A proline in a surface loop gave this site its signature, a small rigid ring with a glutamate on a neighboring strand for company. The target was a bacterial FeoA-like protein, from a family involved in ferrous iron transport, and the binder was a nanobody. Every structure and outcome you will meet here was predicted by computer, and none came from an assay.

The target sequence: MRPLSMVPSGTEVVIVEIRGGWRSAKRLQDMGLLPGVRLRVINNMGRAPILIELNNSKLAIGRGLAQKVIVR

The starting nanobody: EVQLVESGGGLVQAGGSLRLSCAASGSTSNTLVQRWYRQAPGKQRELVASITSSGRTYYVDSVKGRFTISRDNAENTLYLQMNSLKPEDTAVYYCWDLQDTGRITDYWGQGTQVTVSS

In silico complex, binder last:
Amino acid sequence: MRPLSMVPSGTEVVIVEIRGGWRSAKRLQDMGLLPGVRLRVINNMGRAPILIELNNSKLAIGRGLAQKVIVR
Amino acid sequence: EVQLVESGGGLVQAGGSLRLSCAASGSTSNTLVQRWYRQAPGKQRELVASITSSGRTYYVDSVKGRFTISRDNAENTLYLQMNSLKPEDTAVYYCWDLQDTGRITDYWGQGTQVTVSS
């Protein structure tokens, strides 16, 4: 298990836990990111936001928030 | 492998309460996430609530404050306490278990009918 912020580009993962407070969990849930959700990392390079694919849609997630998303 | 059996469904008046149980047989040591889903007639199956292996819970907005997901690890049983029931909660309720046995695999129960009369 590892933070989403450390997942290489092109990798498919499943969310197993959210670390952090209720505000972070709410923001993630509103984006469709909660435990049990599968996603693919499209681009994770340098210090830029992480681009992911979720339900055939693309979205960018900031690295601070991505660190709180634990995946397998 | 795990087998899931839901129970506790039934007919209840609006404003009432029910507690659903999902008994797991087989190994649950590899469980990552557990959920309750529901499916109303003519609709797609939808998420109701999730609980992680650490006990953190998540709910869809329509049930938040009314439903509580919980787990008894000693009895290998997942629960859904449903309070302040509305006719809109009428559905077949399914329990779901996501496991890592070297491969991520999900398991479903057979479902239990909940009917809320107005």
């Amino acid at each position: 298990m590892r933070p989403l912020s450390m997942v290489p580009s092109g990798t498919e993962v499943v969310i197993v836990e959210i670390r952090g407070g209720w505000r972070s969990a709410k923001r993630l849930q509103d984006m469709g990111l909660l435990p049990g959700v599968r996603l693919r990392v499209i681009n994770n390079m340098g210090r830029a936001p992480i681009l992911i694919e979720l339900n055939n849609s693309k979205l960018a997630i900031g690295r601070g928030l991505a660190q709180k998303v634990i995946v397998r | 492998e795990v087998q899931l059996v839901e129970s506790g469904g039934g007919l209840v008046q609006a404003g009432g309460s029910l507690r659903l149980s999902c008994a797991a047989s087989g190994s649950t040591s590899n469980t990552l996430v557990q959920r309750w889903y529901r499916q109303a007639p003519g609709k797609q199956r939808e998420l109701v609530a999730s609980i992680t292996s650490s006990g953190r819970t998540y709910y869809v907005d329509s049930v938040k404050g009314r439903f509580t997901i919980s787990r008894d690890n000693a009895e290998n049983t997942l629960y859904l306490q449903m309070n302040s029931l509305k006719p809109e909660d009428t559905a077949v309720y399914y329990c779901w278990d996501l496991q890592d046995t070297g491969r991520i695999t999900d398991y479903w129960g057979q479902g239990t009918q909940v009917t809320v009369s107005s």

Residues were numbered sequentially along each chain, without an antibody numbering scheme. In the starting model, the nanobody's CDR1 lay against target V16, P35 and G36, CDR2 reached across E17 and I18 to Q29, and CDR3 met V14 and R72. Each candidate was made from the running best, initially this design, and compared with it. Replacements always refer to the nanobody.

We began with R56N+D100N. In CDR2, R56 hydrogen-bonded to the backbone of target I18 and G20, while D100 in CDR3 formed a salt bridge with target R72. Predicted affinity stood far below that of the running best. No reliable pose emerged, and the pair was dropped. Asparagine lacks both arginine's reach and aspartate's charge, so either loss could have been responsible.

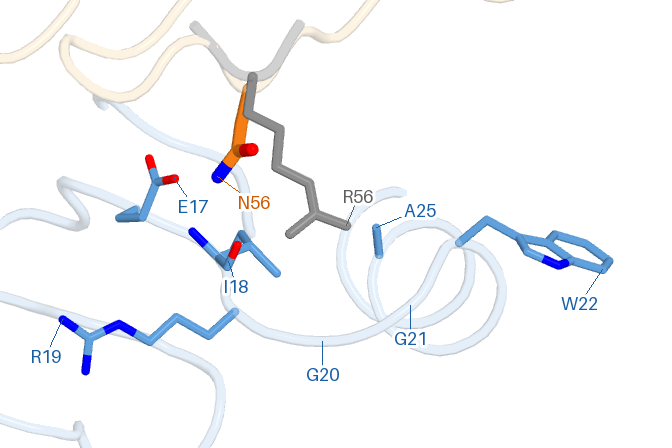
R56N is laid onto the earlier pose near target I18 and G20, with the old side chain gray, the new one orange and target residues blue. Each close-up shows one of several predicted models, with close polar atoms joined by dashes; the text goes by what most predictions agree on, which may be fewer bonds.

Next came T52N+R56S, both in CDR2. T52 hydrogen-bonded to target E17 and rested against E17 and P35, and R56 held the backbone of I18 and G20. The pair appeared highly detrimental to predicted binding. The model could not place this nanobody with confidence. Serine was probably too short for the arginine's job, and asparagine lacks threonine's methyl group for packing.

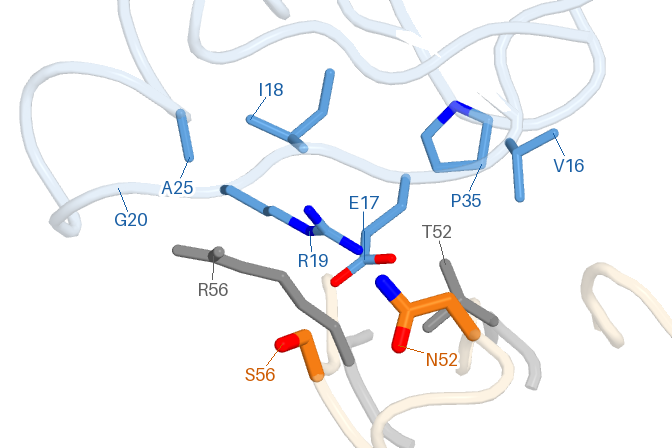
T52N+R56S is shown with target E17, I18, G20 and P35.

In L32E+S50F, the CDR1 leucine had rested on target V16, and the CDR2 serine had only grazed target L34 and P35. Binding, as modelled, was sharply reduced. With no dependable pose to inspect, we could only infer that a charge suited the greasy valine poorly, or that phenylalanine crowded the serine's small space.

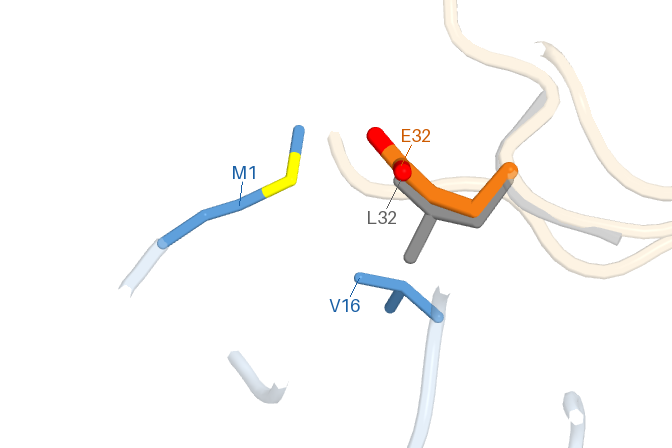
L32E is laid onto the earlier pose beside target M1 and V16.

L32I+S54Y altered that same leucine on target V16, along with a CDR2 serine that hydrogen-bonded to target E17. Predicted binding was much weaker, and the pose was uncertain. Tyrosine keeps a hydroxyl but holds it much farther out, possibly overshooting the glutamate, although the isoleucine may have contributed too.

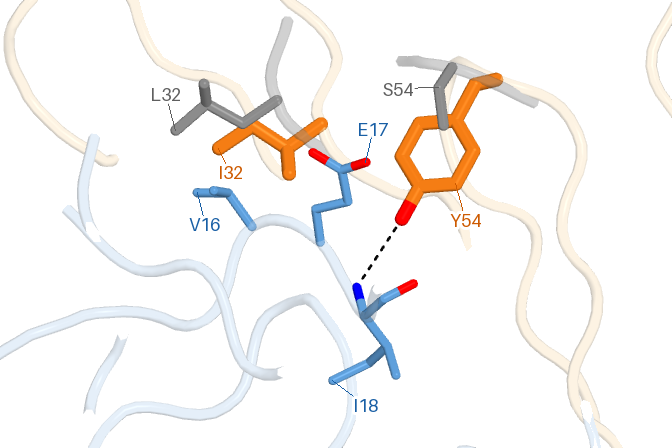
L32I+S54Y is shown with target V16, E17 and I18.

T52N+R56N returned to the threonine on target E17 and P35 and the arginine on the backbone of I18 and G20. Computed binding went down steeply. Again there was no trustworthy pose. Both new side chains could form hydrogen bonds, which suggested that polarity alone was insufficient without the appropriate length and shape.

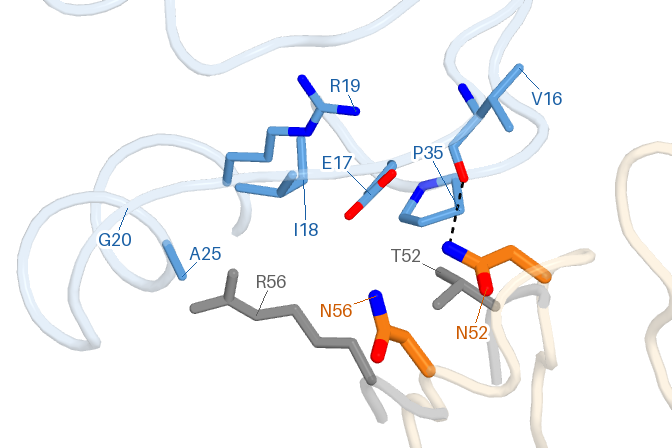
R56N+T52N is shown with target E17, I18, G20 and P35.

D106E lengthened a CDR3 aspartate that had no lasting contact with the target. Predicted affinity stood about level with that of the running best. The glutamate found no steady partner either. Elsewhere, nanobody I104 picked up target R38 and nanobody Y58 let go of target L34. Keeping the same charge away from the interface presumably mattered little, and the starting design stayed in place.

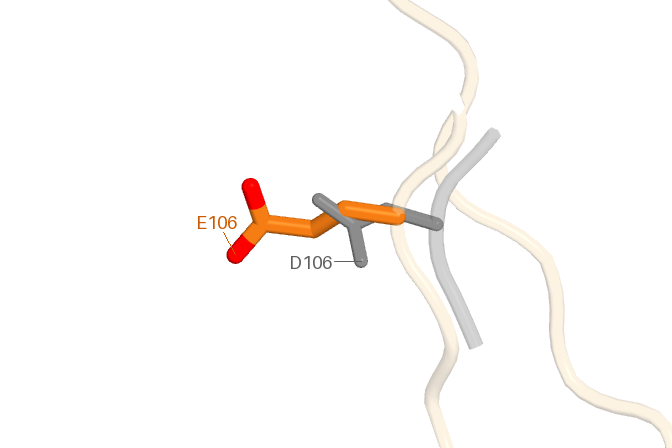
D106E is shown with no target residue close enough to be drawn.

T52M+G102F combined the threonine on target E17 and P35 with a CDR3 glycine that made no steady contact. These replacements appeared very damaging to modelled binding, and no convincing pose was found. Methionine cannot supply threonine's hydroxyl to the glutamate, and a large ring in place of glycine may also have distorted the loop.

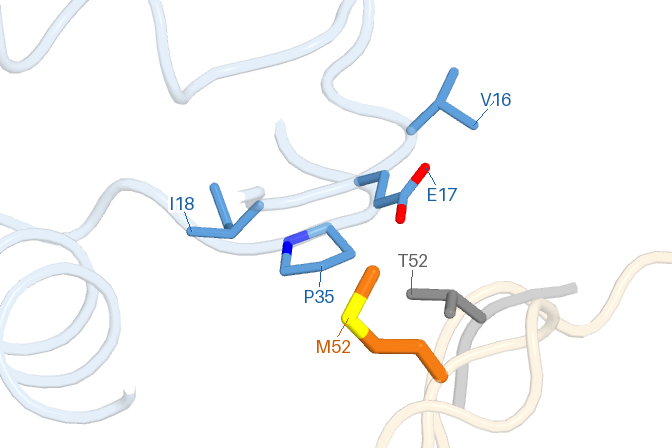
T52M is shown with target V16, E17, I18 and P35.

Then came R35Q+S50T. Nanobody R35, in CDR1, hydrogen-bonded to the backbone of target P35 and leaned on G36, while S50 brushed target L34 and P35. Binding was greatly improved, by prediction, and this became the running best. Q35 kept the backbone hydrogen bond without leaning on G36, and T50 just brushed P35. Nanobody V33 gave up target G36 and gained V16. Perhaps a shorter, neutral donor let the surfaces settle together more comfortably, but neither replacement was tested alone.

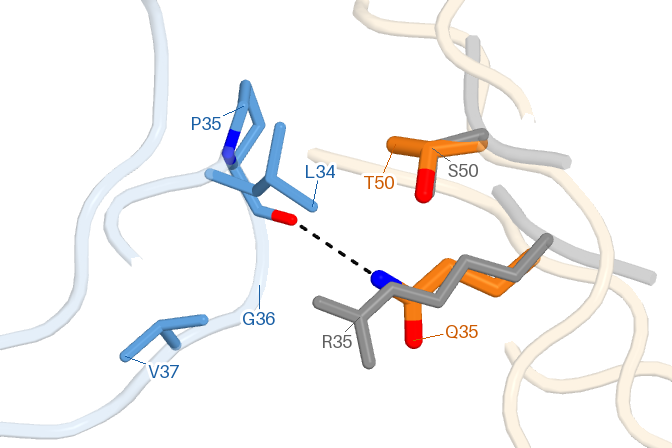
R35Q+S50T is shown with target L34, P35, G36 and V37.

On that new background, S54R+L98W changed the serine bonded to target E17 and a CDR3 leucine lying against target V14. Binding was predicted to be far weaker, with no credible pose. You might have expected arginine to pair well with a glutamate, but like the earlier tyrosine it may have been too large here. Tryptophan could equally have crowded the valine.

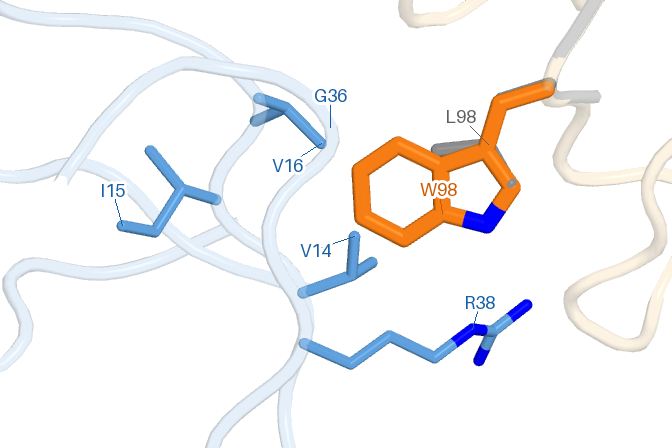
L98W is laid onto the earlier pose near target V14, V16 and R38.

In L32I+Y59Q, the leucine had touched target V16, and Y59 in CDR2 had hydrogen-bonded through its own backbone to target Q29. Predicted binding went down, and the pair was set aside. Both contacts survived, so they did not explain the decline. A backbone bond can outlast a change of side chain, and the cost may have lain in subtler packing.

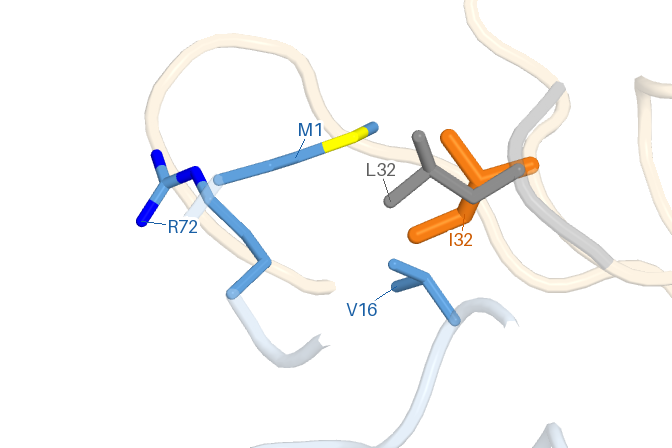
L32I is shown with target M1, V16 and R72.

Y58I+I104H replaced a CDR2 tyrosine resting on target I18 and P35 and a CDR3 isoleucine resting on target V14. Modelled affinity stood far below that of the running best. I58 touched L34 and P35, and H104 touched V14 and R72. Nanobody L32 also gained target R72, and R56 settled against I18. Added contacts were no guarantee, then. Losing the flat ring at 58, or putting a polar ring against V14, may have outweighed them.

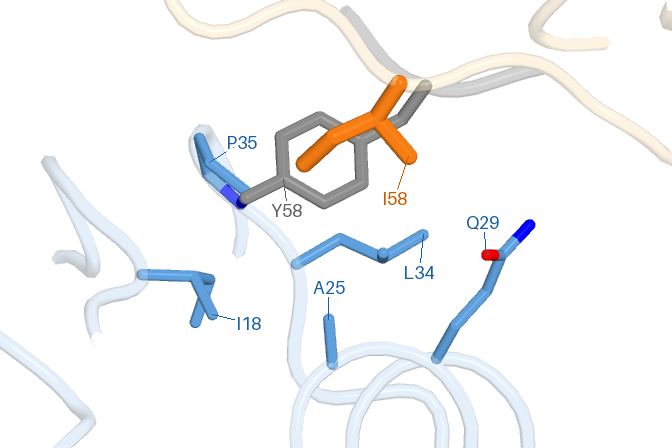
Y58I is shown with target I18, Q29, L34 and P35.

L32M+S53R took the leucine on target V16 together with a CDR2 serine that had no steady target contact. The pair appeared beneficial to predicted binding and was carried forward as the running best. M32 kept V16 and extended to target M1, while nanobody I104 gained target R72. R53 found no regular partner. Methionine's longer, flexible chain was a plausible explanation, though an indirect effect of the arginine could not be excluded.

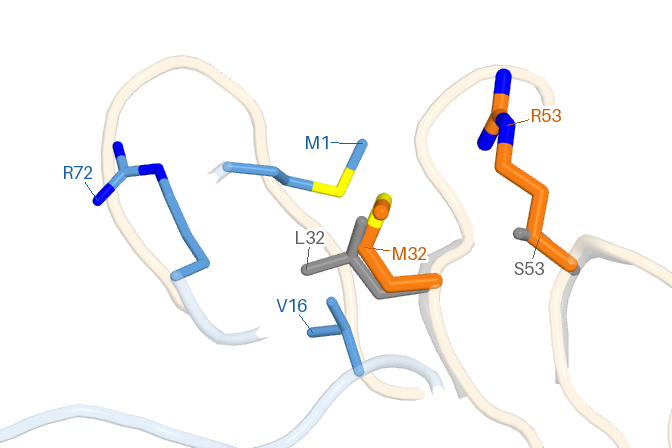
L32M+S53R is shown with target M1, V16 and R72.

Y58V changed only the tyrosine, which in this running best lay against target P35. Binding was reduced in the prediction, so the tyrosine stayed. Valine lost P35 and merely skimmed target Q29 and L34, although nanobody R56 gained packing on I18. A small branched side chain probably could not cover the proline as a broad aromatic face did.

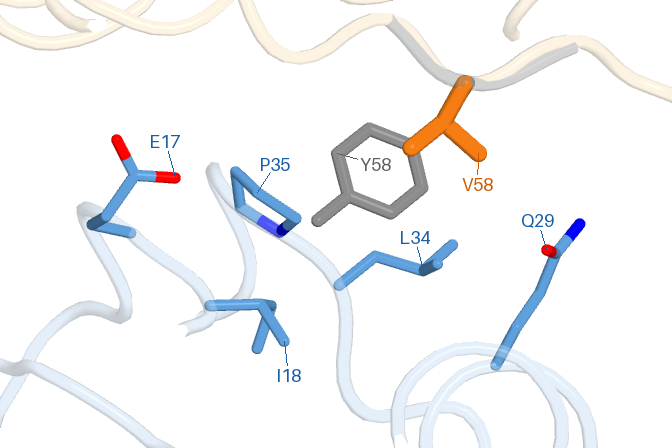
Y58V is shown with target I18, Q29, L34 and P35.

S54H+L98P revisited the serine bonded to target E17 and the leucine on target V14. Computed binding was much weaker, and the nanobody could not be placed reliably. Histidine was another bulky substitute for a small hydroxyl, while proline removes a backbone donor and restricts the loop's shape. Either could have upset the fit.

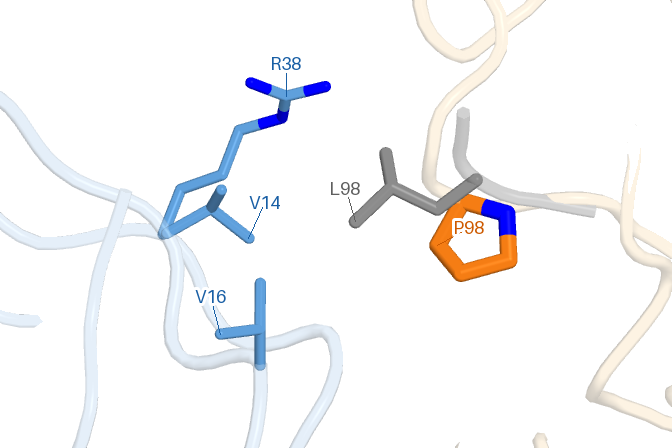
L98P is laid onto the earlier pose near target V14, V16 and R38.

Y58F removed the hydroxyl from the tyrosine lying on target P35. Predicted binding went up, and this became the running best. Phenylalanine packed against target I18, L34 and P35 together. Set beside isoleucine and valine, it suggested that this hydrophobic patch suited an aromatic ring, and that the ring sat more snugly without a polar tip.

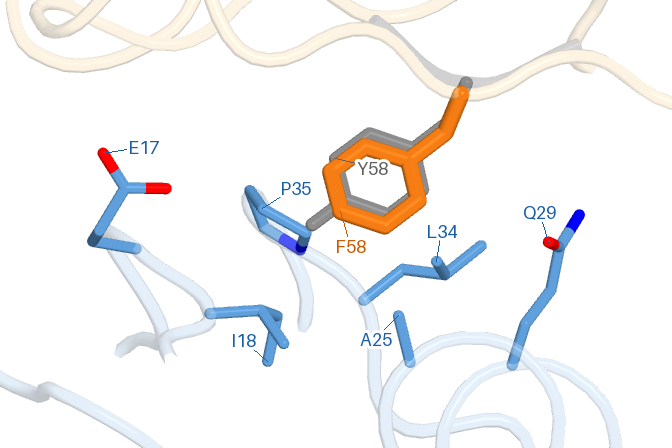
Y58F is shown with target I18, L34 and P35.

R56L+W96L replaced the arginine bonded to the backbone of target I18 and G20, and a CDR3 tryptophan lying over target G36. Expected affinity stood far below that of the running best. L56 packed on I18 but could not make the hydrogen bonds, and L96 had no steady target contact. Nanobody S54 gained a backbone hydrogen bond to target E17, while L98 lost target V14. The missing arginine bonds and the lost cover over the glycine were both likely costs.

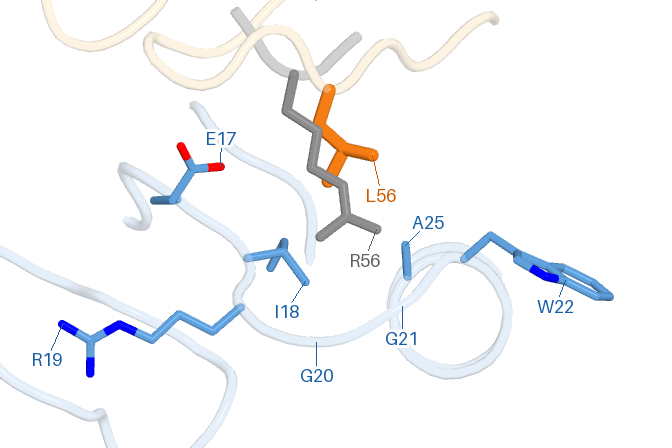
R56L is shown with target E17, I18, R19 and G20.

The best design overall was therefore the one carrying L32M+R35Q+S50T+S53R+Y58F. It was predicted to bind far better than the start, with a confidently modelled interface.

Its sequence: EVQLVESGGGLVQAGGSLRLSCAASGSTSNTMVQQWYRQAPGKQRELVATITRSGRTFYVDSVKGRFTISRDNAENTLYLQMNSLKPEDTAVYYCWDLQDTGRITDYWGQGTQVTVSS

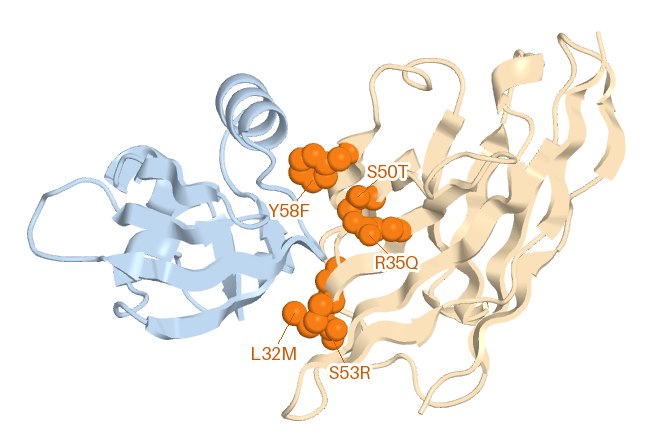
The whole final complex is shown with the target pale blue, the binder pale orange and the side chains that differ from the start as orange spheres.

So what did this target want? The predictions favored hydrophobic cover with precisely placed hydrogen bonds. Target I18, L34 and P35 suited an aromatic ring at nanobody position 58, with phenylalanine ahead of tyrosine and valine behind both. Target E17 was served by the small hydroxyls of T52 and S54, the backbone of I18 and G20 by the long R56, and the backbone of P35 by Q35, with T50 nearby. The backbone of nanobody Y59 held target Q29.

Across the rest of the site, the favored design laid M32 on target M1 and V16, V33 on V16 and P35, W96 over G36, and L98 and I104 on V14. Target R72 met the negative charge of D100, the backbone of G102 and the side chain of I104.

The predictions argued against larger side chains at 52 and 54, shorter ones at 56, small branched ones at 58, and disturbing the CDR3 residues that faced the target. Apart from the lesson at 58, these preferences rested on paired replacements or on modelled contacts, so they were less certain for any single position.